# Minibinder substitutions against a peptidase M10 protein

The target is a peptidase M10 metallopeptidase domain-containing protein from Enterobacteriaceae.

Target sequence: MRAIYLSVQQAWNGKITYSVSGESEFAKKFQGKALPFDVRIISASQNEDWLVIATKVLPGADLRTYVDFKNSTVHVDSADLEKVAKCINCNNTLQVNIPHEAGHVLGYLDDDYDSSSPYVGDISGLMNVGMELRERYLKNATITLNIIMPETKFTLLNVTK

Starting binder: MLLFEVSIIIYAFEDGWRFELDIYFRLLGDDDRIEYRVTIRLYNADDEILFENTIYVRFDDDGNRVVEDENGEETFDVDKHRFIN

Computed backbone of the complex, before any changes:
Amino acid sequence: MRAIYLSVQQAWNGKITYSVSGESEFAKKFQGKALPFDVRIISASQNEDWLVIATKVLPGADLRTYVDFKNSTVHVDSADLEKVAKCINCNNTLQVNIPHEAGHVLGYLDDDYDSSSPYVGDISGLMNVGMELRERYLKNATITLNIIMPETKFTLLNVTK
Amino acid sequence: MLLFEVSIIIYAFEDGWRFELDIYFRLLGDDDRIEYRVTIRLYNADDEILFENTIYVRFDDDGNRVVEDENGEETFDVDKHRFIN
Repeated sequence: MRAIYLSVQQAWNGKITYSVSGESEFAKKFQGKALPFDVRIISASQNEDWLVIATKVLPGADLRTYVDFKNSTVHVDSADLEKVAKCINCNNTLQVNIPHEAGHVLGYLDDDYDSSSPYVGDISGLMNVGMELRERYLKNATITLNIIMPETKFTLLNVTK
Repeated sequence: MLLFEVSIIIYAFEDGWRFELDIYFRLLGDDDRIEYRVTIRLYNADDEILFENTIYVRFDDDGNRVVEDENGEETFDVDKHRFIN
């Protein structure tokens, strides 16, 4: 489990900054600063919304990672911690699967490699077959922040790579 | 139906204040709808809570964001950006 948490942190953390404005005490205190937005996964209590099923597999096994919304499960295996080419003709683009699956959970994001996606050509993106973040991945998180904290407006400043 | 939570928490500010965002999600009823419970807590350098709020967010069949209180009653008008009442 710890390797799974670190894999998500490595892909998402240190790359996202917000600014804040508004009349709240928080907004006034931090106005003009670039605020880091990092993702951490912590242990949940039993009987919560999702079960992560970690399966250890032999080297070279080809099990698919997927999110099962019907059963509130995320299915991962030990091979999902390795960089692999998920697309033969994608210029040696490599992906670690676990951070990609976290995007489905964190931002309710679709797979960009789907042929019907307007982003199918964005090969290097994390929600496609690469590891790069995109500003669009934060859309839902930004909307939620701007609802939940009164008199405060979060504005996405930067997403590196 | 039994559900479980994966909590996601963010982070510390340089002044010793910290902002924690706890997001968990669950399926609602038999429709396989996803609900996000989002709790925000702002702490000062002395570990005192300065601000705390919880909202529930779901997406309807058309993909529209609906913000609810703990009783399932719509409480925030997303288009007008204000709480209802």

All structures and binding effects here are computed predictions, not experimental results.

## Trial 1: F51G

What does F51G do in the binder's fourth strand? Computed binding goes down, so the starting design remains the incumbent. F51 rests against target M149 and P150, whereas the glycine variant cannot be placed reliably. Removing the ring probably uncovers this nonpolar patch and may also loosen the strand.

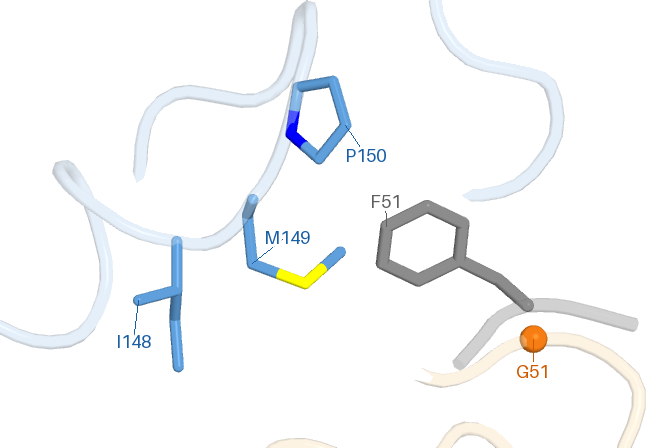
F51G beside target I148, M149 and P150, with the old side chain gray, the new residue orange and the target's residues blue. Each close-up shows one of several predicted models, with close polar atoms joined by dashes; the text counts only contacts that most of the models share.

## Trial 2: Y11I

How does Y11I fare in the first strand? Predicted binding is about the same, and the incumbent stays. Tyrosine only grazes target L35, P36 and D38. In a shifted pose, isoleucine meets target R40 and forms a backbone hydrogen bond with D38, but these contacts bring no clear advantage.

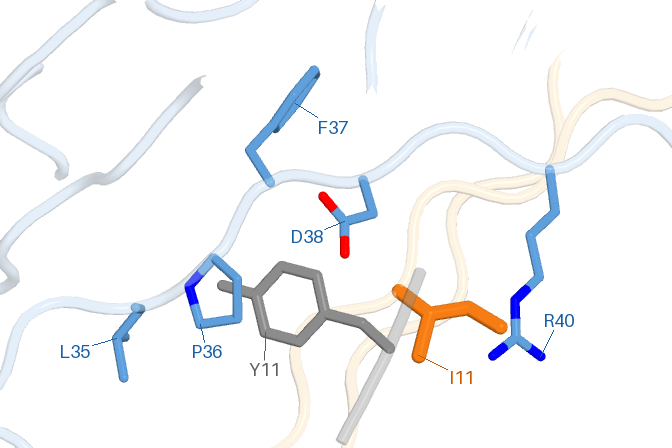
Y11I with target L35, P36, F37, D38 and R40.

## Trial 3: N53Y

What follows from N53Y in the fourth strand? The variant is a poorer predicted binder and is dropped. Asparagine touches target I148 and hydrogen-bonds to its backbone; tyrosine leaves the binding arrangement uncertain. The large ring probably cannot reproduce the small amide's bonding geometry.

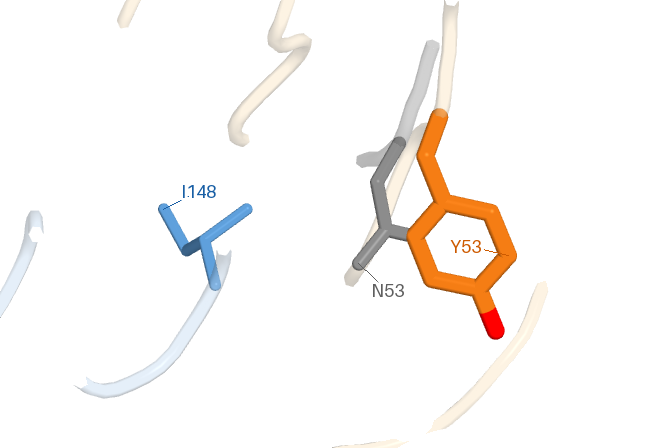
N53Y next to target I148.

## Trial 4: R26L

Does R26L, in the second strand, make a difference? Computed binding is essentially unchanged, so arginine stays. It only brushes target D49, and leucine finds no lasting partner, suggesting that the charge contributes little in this pose.

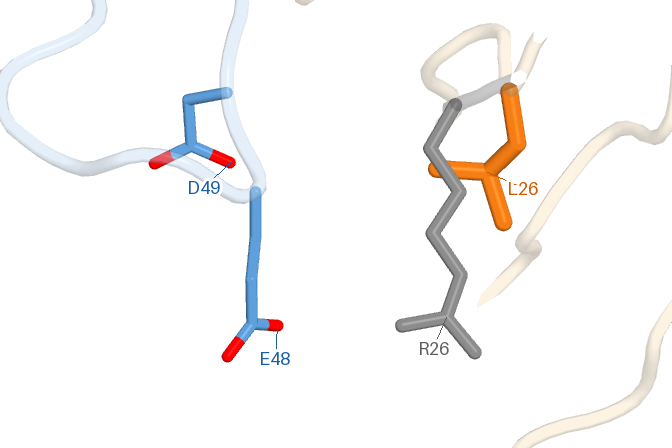
R26L with target E48 and D49.

## Trial 5: F4Y

What happens when F4Y adds a hydroxyl in the N-terminal loop? The modelled interface is about as good as before, and the substitution is not kept. Phenylalanine lies against target L51 and V52. As the pose moves, tyrosine reaches target M1, Y5, I41 and V52, showing that more neighbours need not mean a better design.

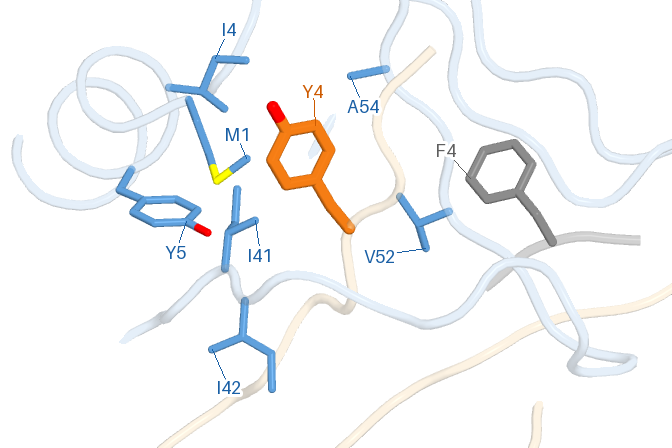
F4Y near target M1, Y5, I41 and V52, with the old binder laid onto the new pose.

## Trial 6: L2F

How does the same loop respond to L2F? Predicted binding holds level, leaving the incumbent in place. Neither leucine nor phenylalanine engages the target consistently, so the extra hydrophobic surface apparently goes unused.

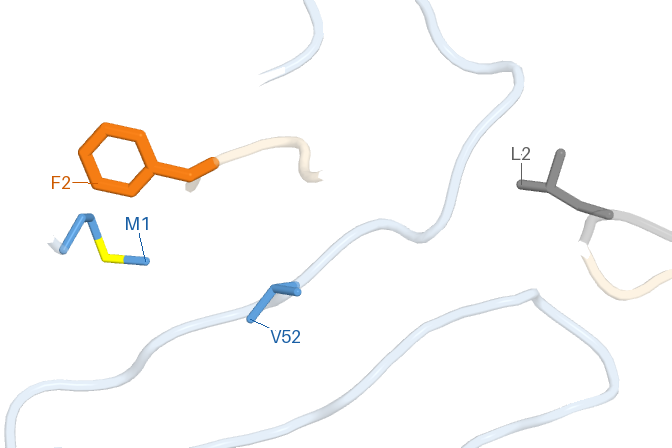
L2F near target M1 and V52, with the old binder superposed on the new pose.

## Trial 7: I55W

What is the effect of I55W in the fourth strand? It is predicted to diminish binding and is set aside. Isoleucine nestles against target I147 and I148, while tryptophan yields no dependable pose. The indole may be too bulky for this nonpolar site.

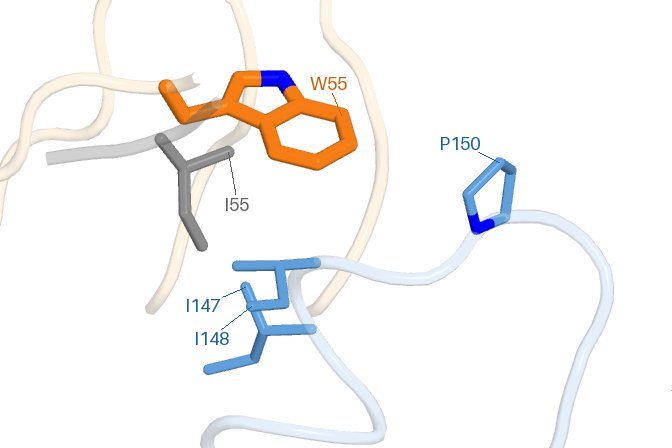
I55W with target I147, I148 and P150.

## Trial 8: R26K

What does R26K, which preserves the positive charge, do? Computed binding hardly moves, and the starting design is still the incumbent. Arginine's faint contact with target D49 disappears, and lysine, like leucine, makes no steady replacement.

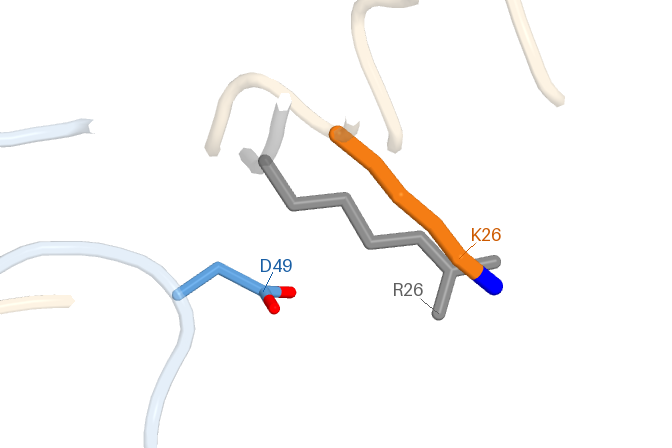
R26K beside target D49.

## Trial 9: E5P

How does E5P fare in the N-terminal loop? The modelled interface improves, making this the new incumbent. Glutamate simply leans on target A44. In the shifted pose, proline's backbone hydrogen-bonds to that of A44, and the residue contacts target E48 and L51. Binder L2 also gains a backbone bond to target A54, while binder M1 and L3 meet target I53. Proline's restricted backbone may organize the loop for these contacts.

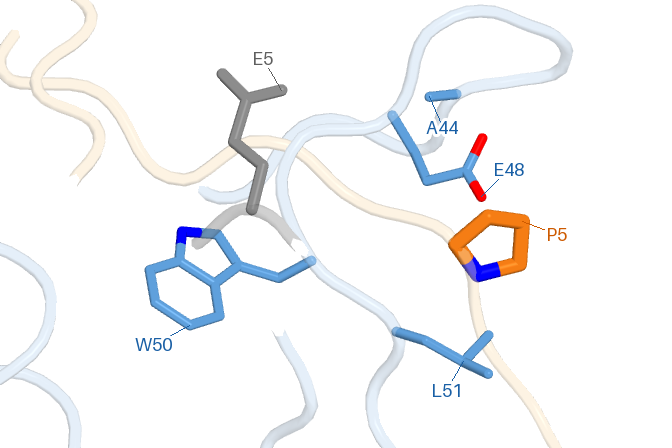
E5P with target A44, E48, W50 and L51, the old binder overlaid on the new pose.

## Trial 10: R26L

What does R26L do with E5P present? Computed binding goes down, and arginine is retained. It now skims target F69 and S72, whereas leucine has no stable contact. The pose shifts, and the binder's first three residues lose target I53 and A54. A previously neutral substitution can thus be costly in another background, perhaps indirectly.

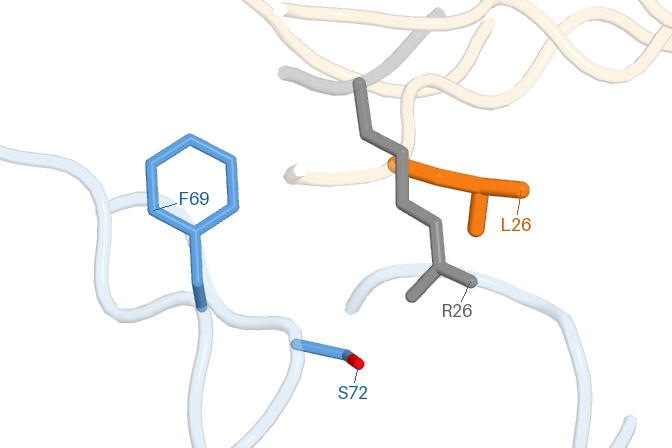
R26L with target F69 and S72.

## Trial 11: R37H

What comes of R37H in the third strand? The variant is a far poorer predicted binder and is discarded. Arginine forms a salt bridge with target D49, while histidine makes no sustained contact. Shorter and mostly uncharged, it probably lacks both the reach and the attraction for that carboxylate.

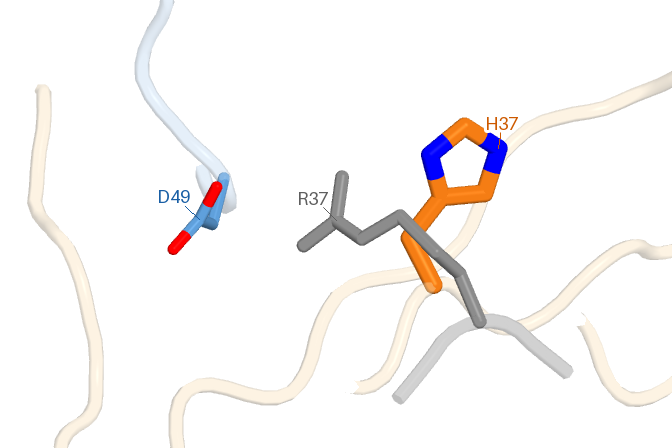
R37H beside target D49.

## Trial 12: Y11K

How does the first strand take Y11K? The modelled interface deteriorates sharply, so tyrosine stays. In the incumbent, Y11 pairs its backbone with target D38 and lies against R40. Lysine merely grazes target L35 and P36, and the shifted binder loses its N-terminal contacts with target I53 and A54. Repulsion from target R40 could explain why lysine fares badly where uncharged isoleucine was tolerated, although the backgrounds differ.

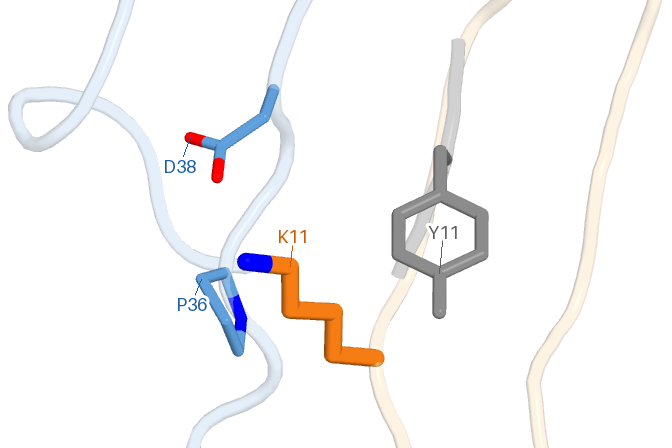
Y11K near target P36 and D38, with the old binder laid onto the new pose.

## Trial 13: R26P

What happens with R26P in the second strand? Computed binding goes down steeply, and the incumbent stands. Both residues only skim target F69 and S72, so local contacts do not explain the result. Proline may distort the strand: the pose moves, and binder L2 and P5 lose their backbone bonds to target A54 and A44.

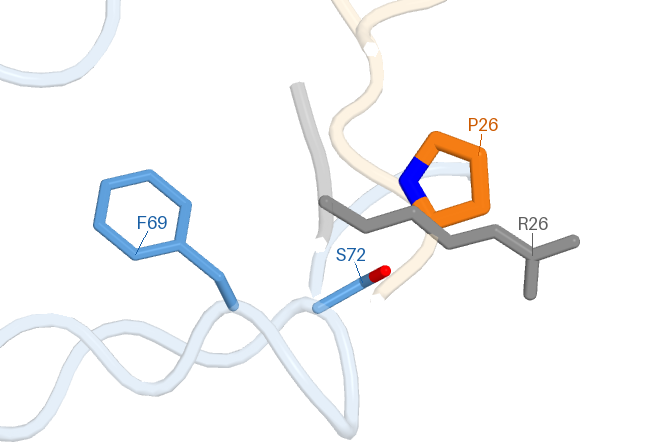
R26P with target F69 and S72.

## Trial 14: N53S

How does N53S, a smaller polar substitution, compare? It is predicted to diminish binding and is not carried forward. Serine still touches target I148 but loses the hydrogen bond to its backbone. Together with N53Y, this suggests that asparagine's length and amide group suit the site.

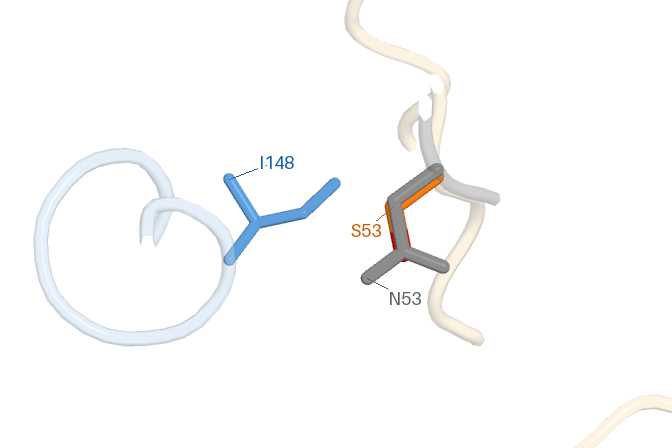
N53S next to target I148.

## Trial 15: F4V

What does F4V do to the N-terminal loop? It makes a poorer predicted binder, so phenylalanine remains. In the incumbent, F4 contacts target M1 and A54 and pairs its backbone with V52. Valine only rests on V52, and the shifted loop loses its backbone bonds to target A54 and A44. Since tyrosine was tolerated earlier, a large ring may help seat this loop.

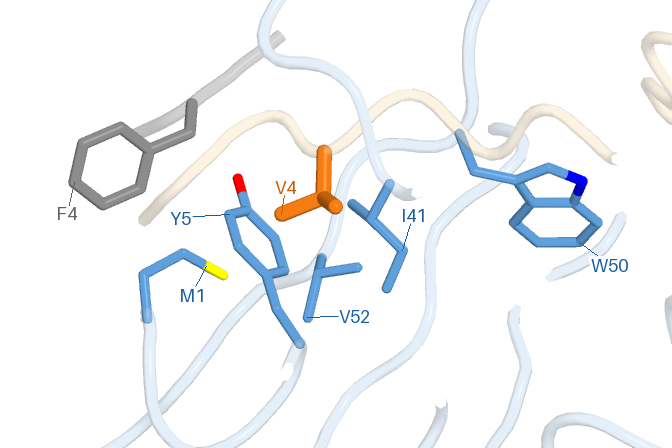
F4V near target M1, Y5, I41, W50 and V52, with the old binder superposed on the new pose.

## Trial 16: R65M

What follows from R65M in the fifth strand? Computed binding goes up, and E5P+R65M becomes the incumbent. Arginine hydrogen-bonds to target N140 and touches I143. Methionine lies against both without that bond, and its flexible, uncharged chain may better suit the partly nonpolar surface. The pose also shifts, taking the binder's N-terminus from target I53 and A54 to E101 and H104, so the gain may not be wholly local.

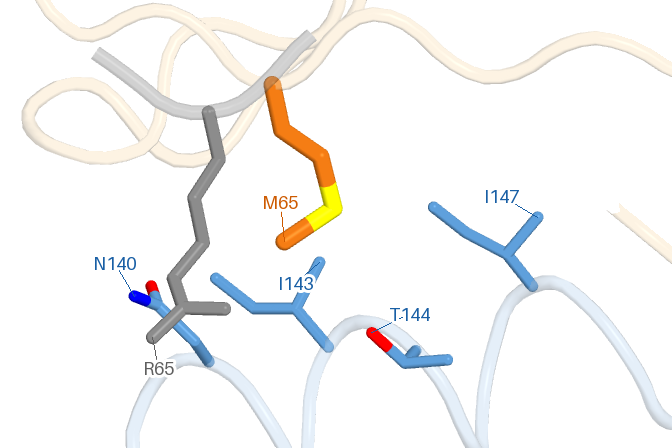
R65M with target N140, I143, T144 and I147, the old binder overlaid on the new pose.

## Trial 17: F25P

What happens with F25P in the second strand? It is predicted to boost binding greatly and is kept. Both phenylalanine and proline contact target V105, so that contact alone does not explain the gain. Elsewhere, binder L2, L3 and F4 pick up target Y66, F69 and I41, respectively, while binder E14 and V38 lose target K33 and Y108. Removing the bulky ring may give the N-terminal loop room to settle.

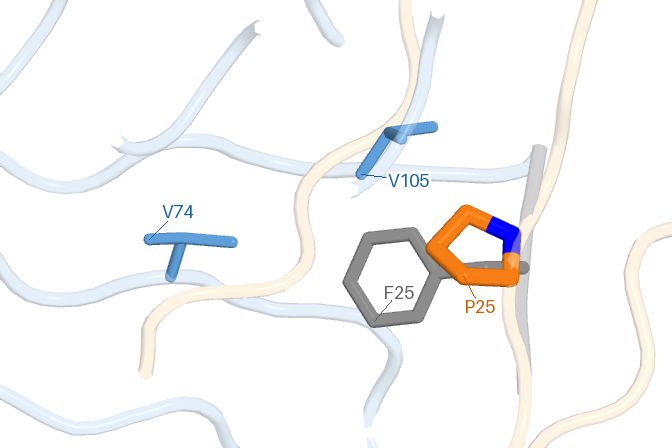
F25P with target V74 and V105.

## The design carrying E5P+F25P+R65M

The best design overall is a far better predicted binder than the start, and its interface is modelled with confidence.

Its sequence: MLLFPVSIIIYAFEDGWRFELDIYPRLLGDDDRIEYRVTIRLYNADDEILFENTIYVRFDDDGNMVVEDENGEETFDVDKHRFIN

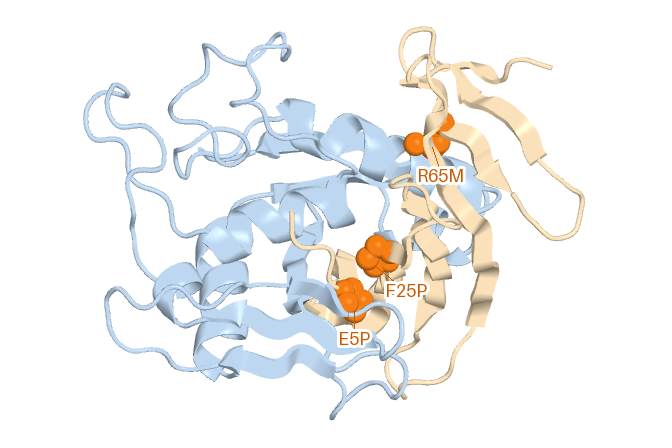
The whole complex, with the target pale blue, the binder pale orange and the side chains of E5P+F25P+R65M as orange spheres.

## What this target wants from a binder

The predictions favor a broad hydrophobic face edged by backbone pairing. Binder P5, S7, I9 and Y11 pair with the backbones of target I42, R40, D38 and P36. Ahead of them, nonpolar binder L2, L3 and F4 cover the surface around target Y66, F69 and I41. Binder aromatics W17, F19 and F51 cover the region of target F26, F30, M149 and P150, while binder I55 offers a moderately sized aliphatic chain to target I148.

The favored substitutions are proline at binder positions 5 and 25 and methionine at 65. Two polar side chains also appear worth preserving: binder R37 for its salt bridge to target D49, and binder N53 for its hydrogen bond to the backbone of target I148.

On the binder, the predictions disfavor shrinking the aromatics at 4 and 51, tryptophan at 55, lysine at 11, histidine at 37, and serine or tyrosine at 53. With E5P present, they also disfavor leucine and especially proline at 26. Proline's opposite effects at neighbouring positions show why each substitution needs judging at its own site and in the current pose.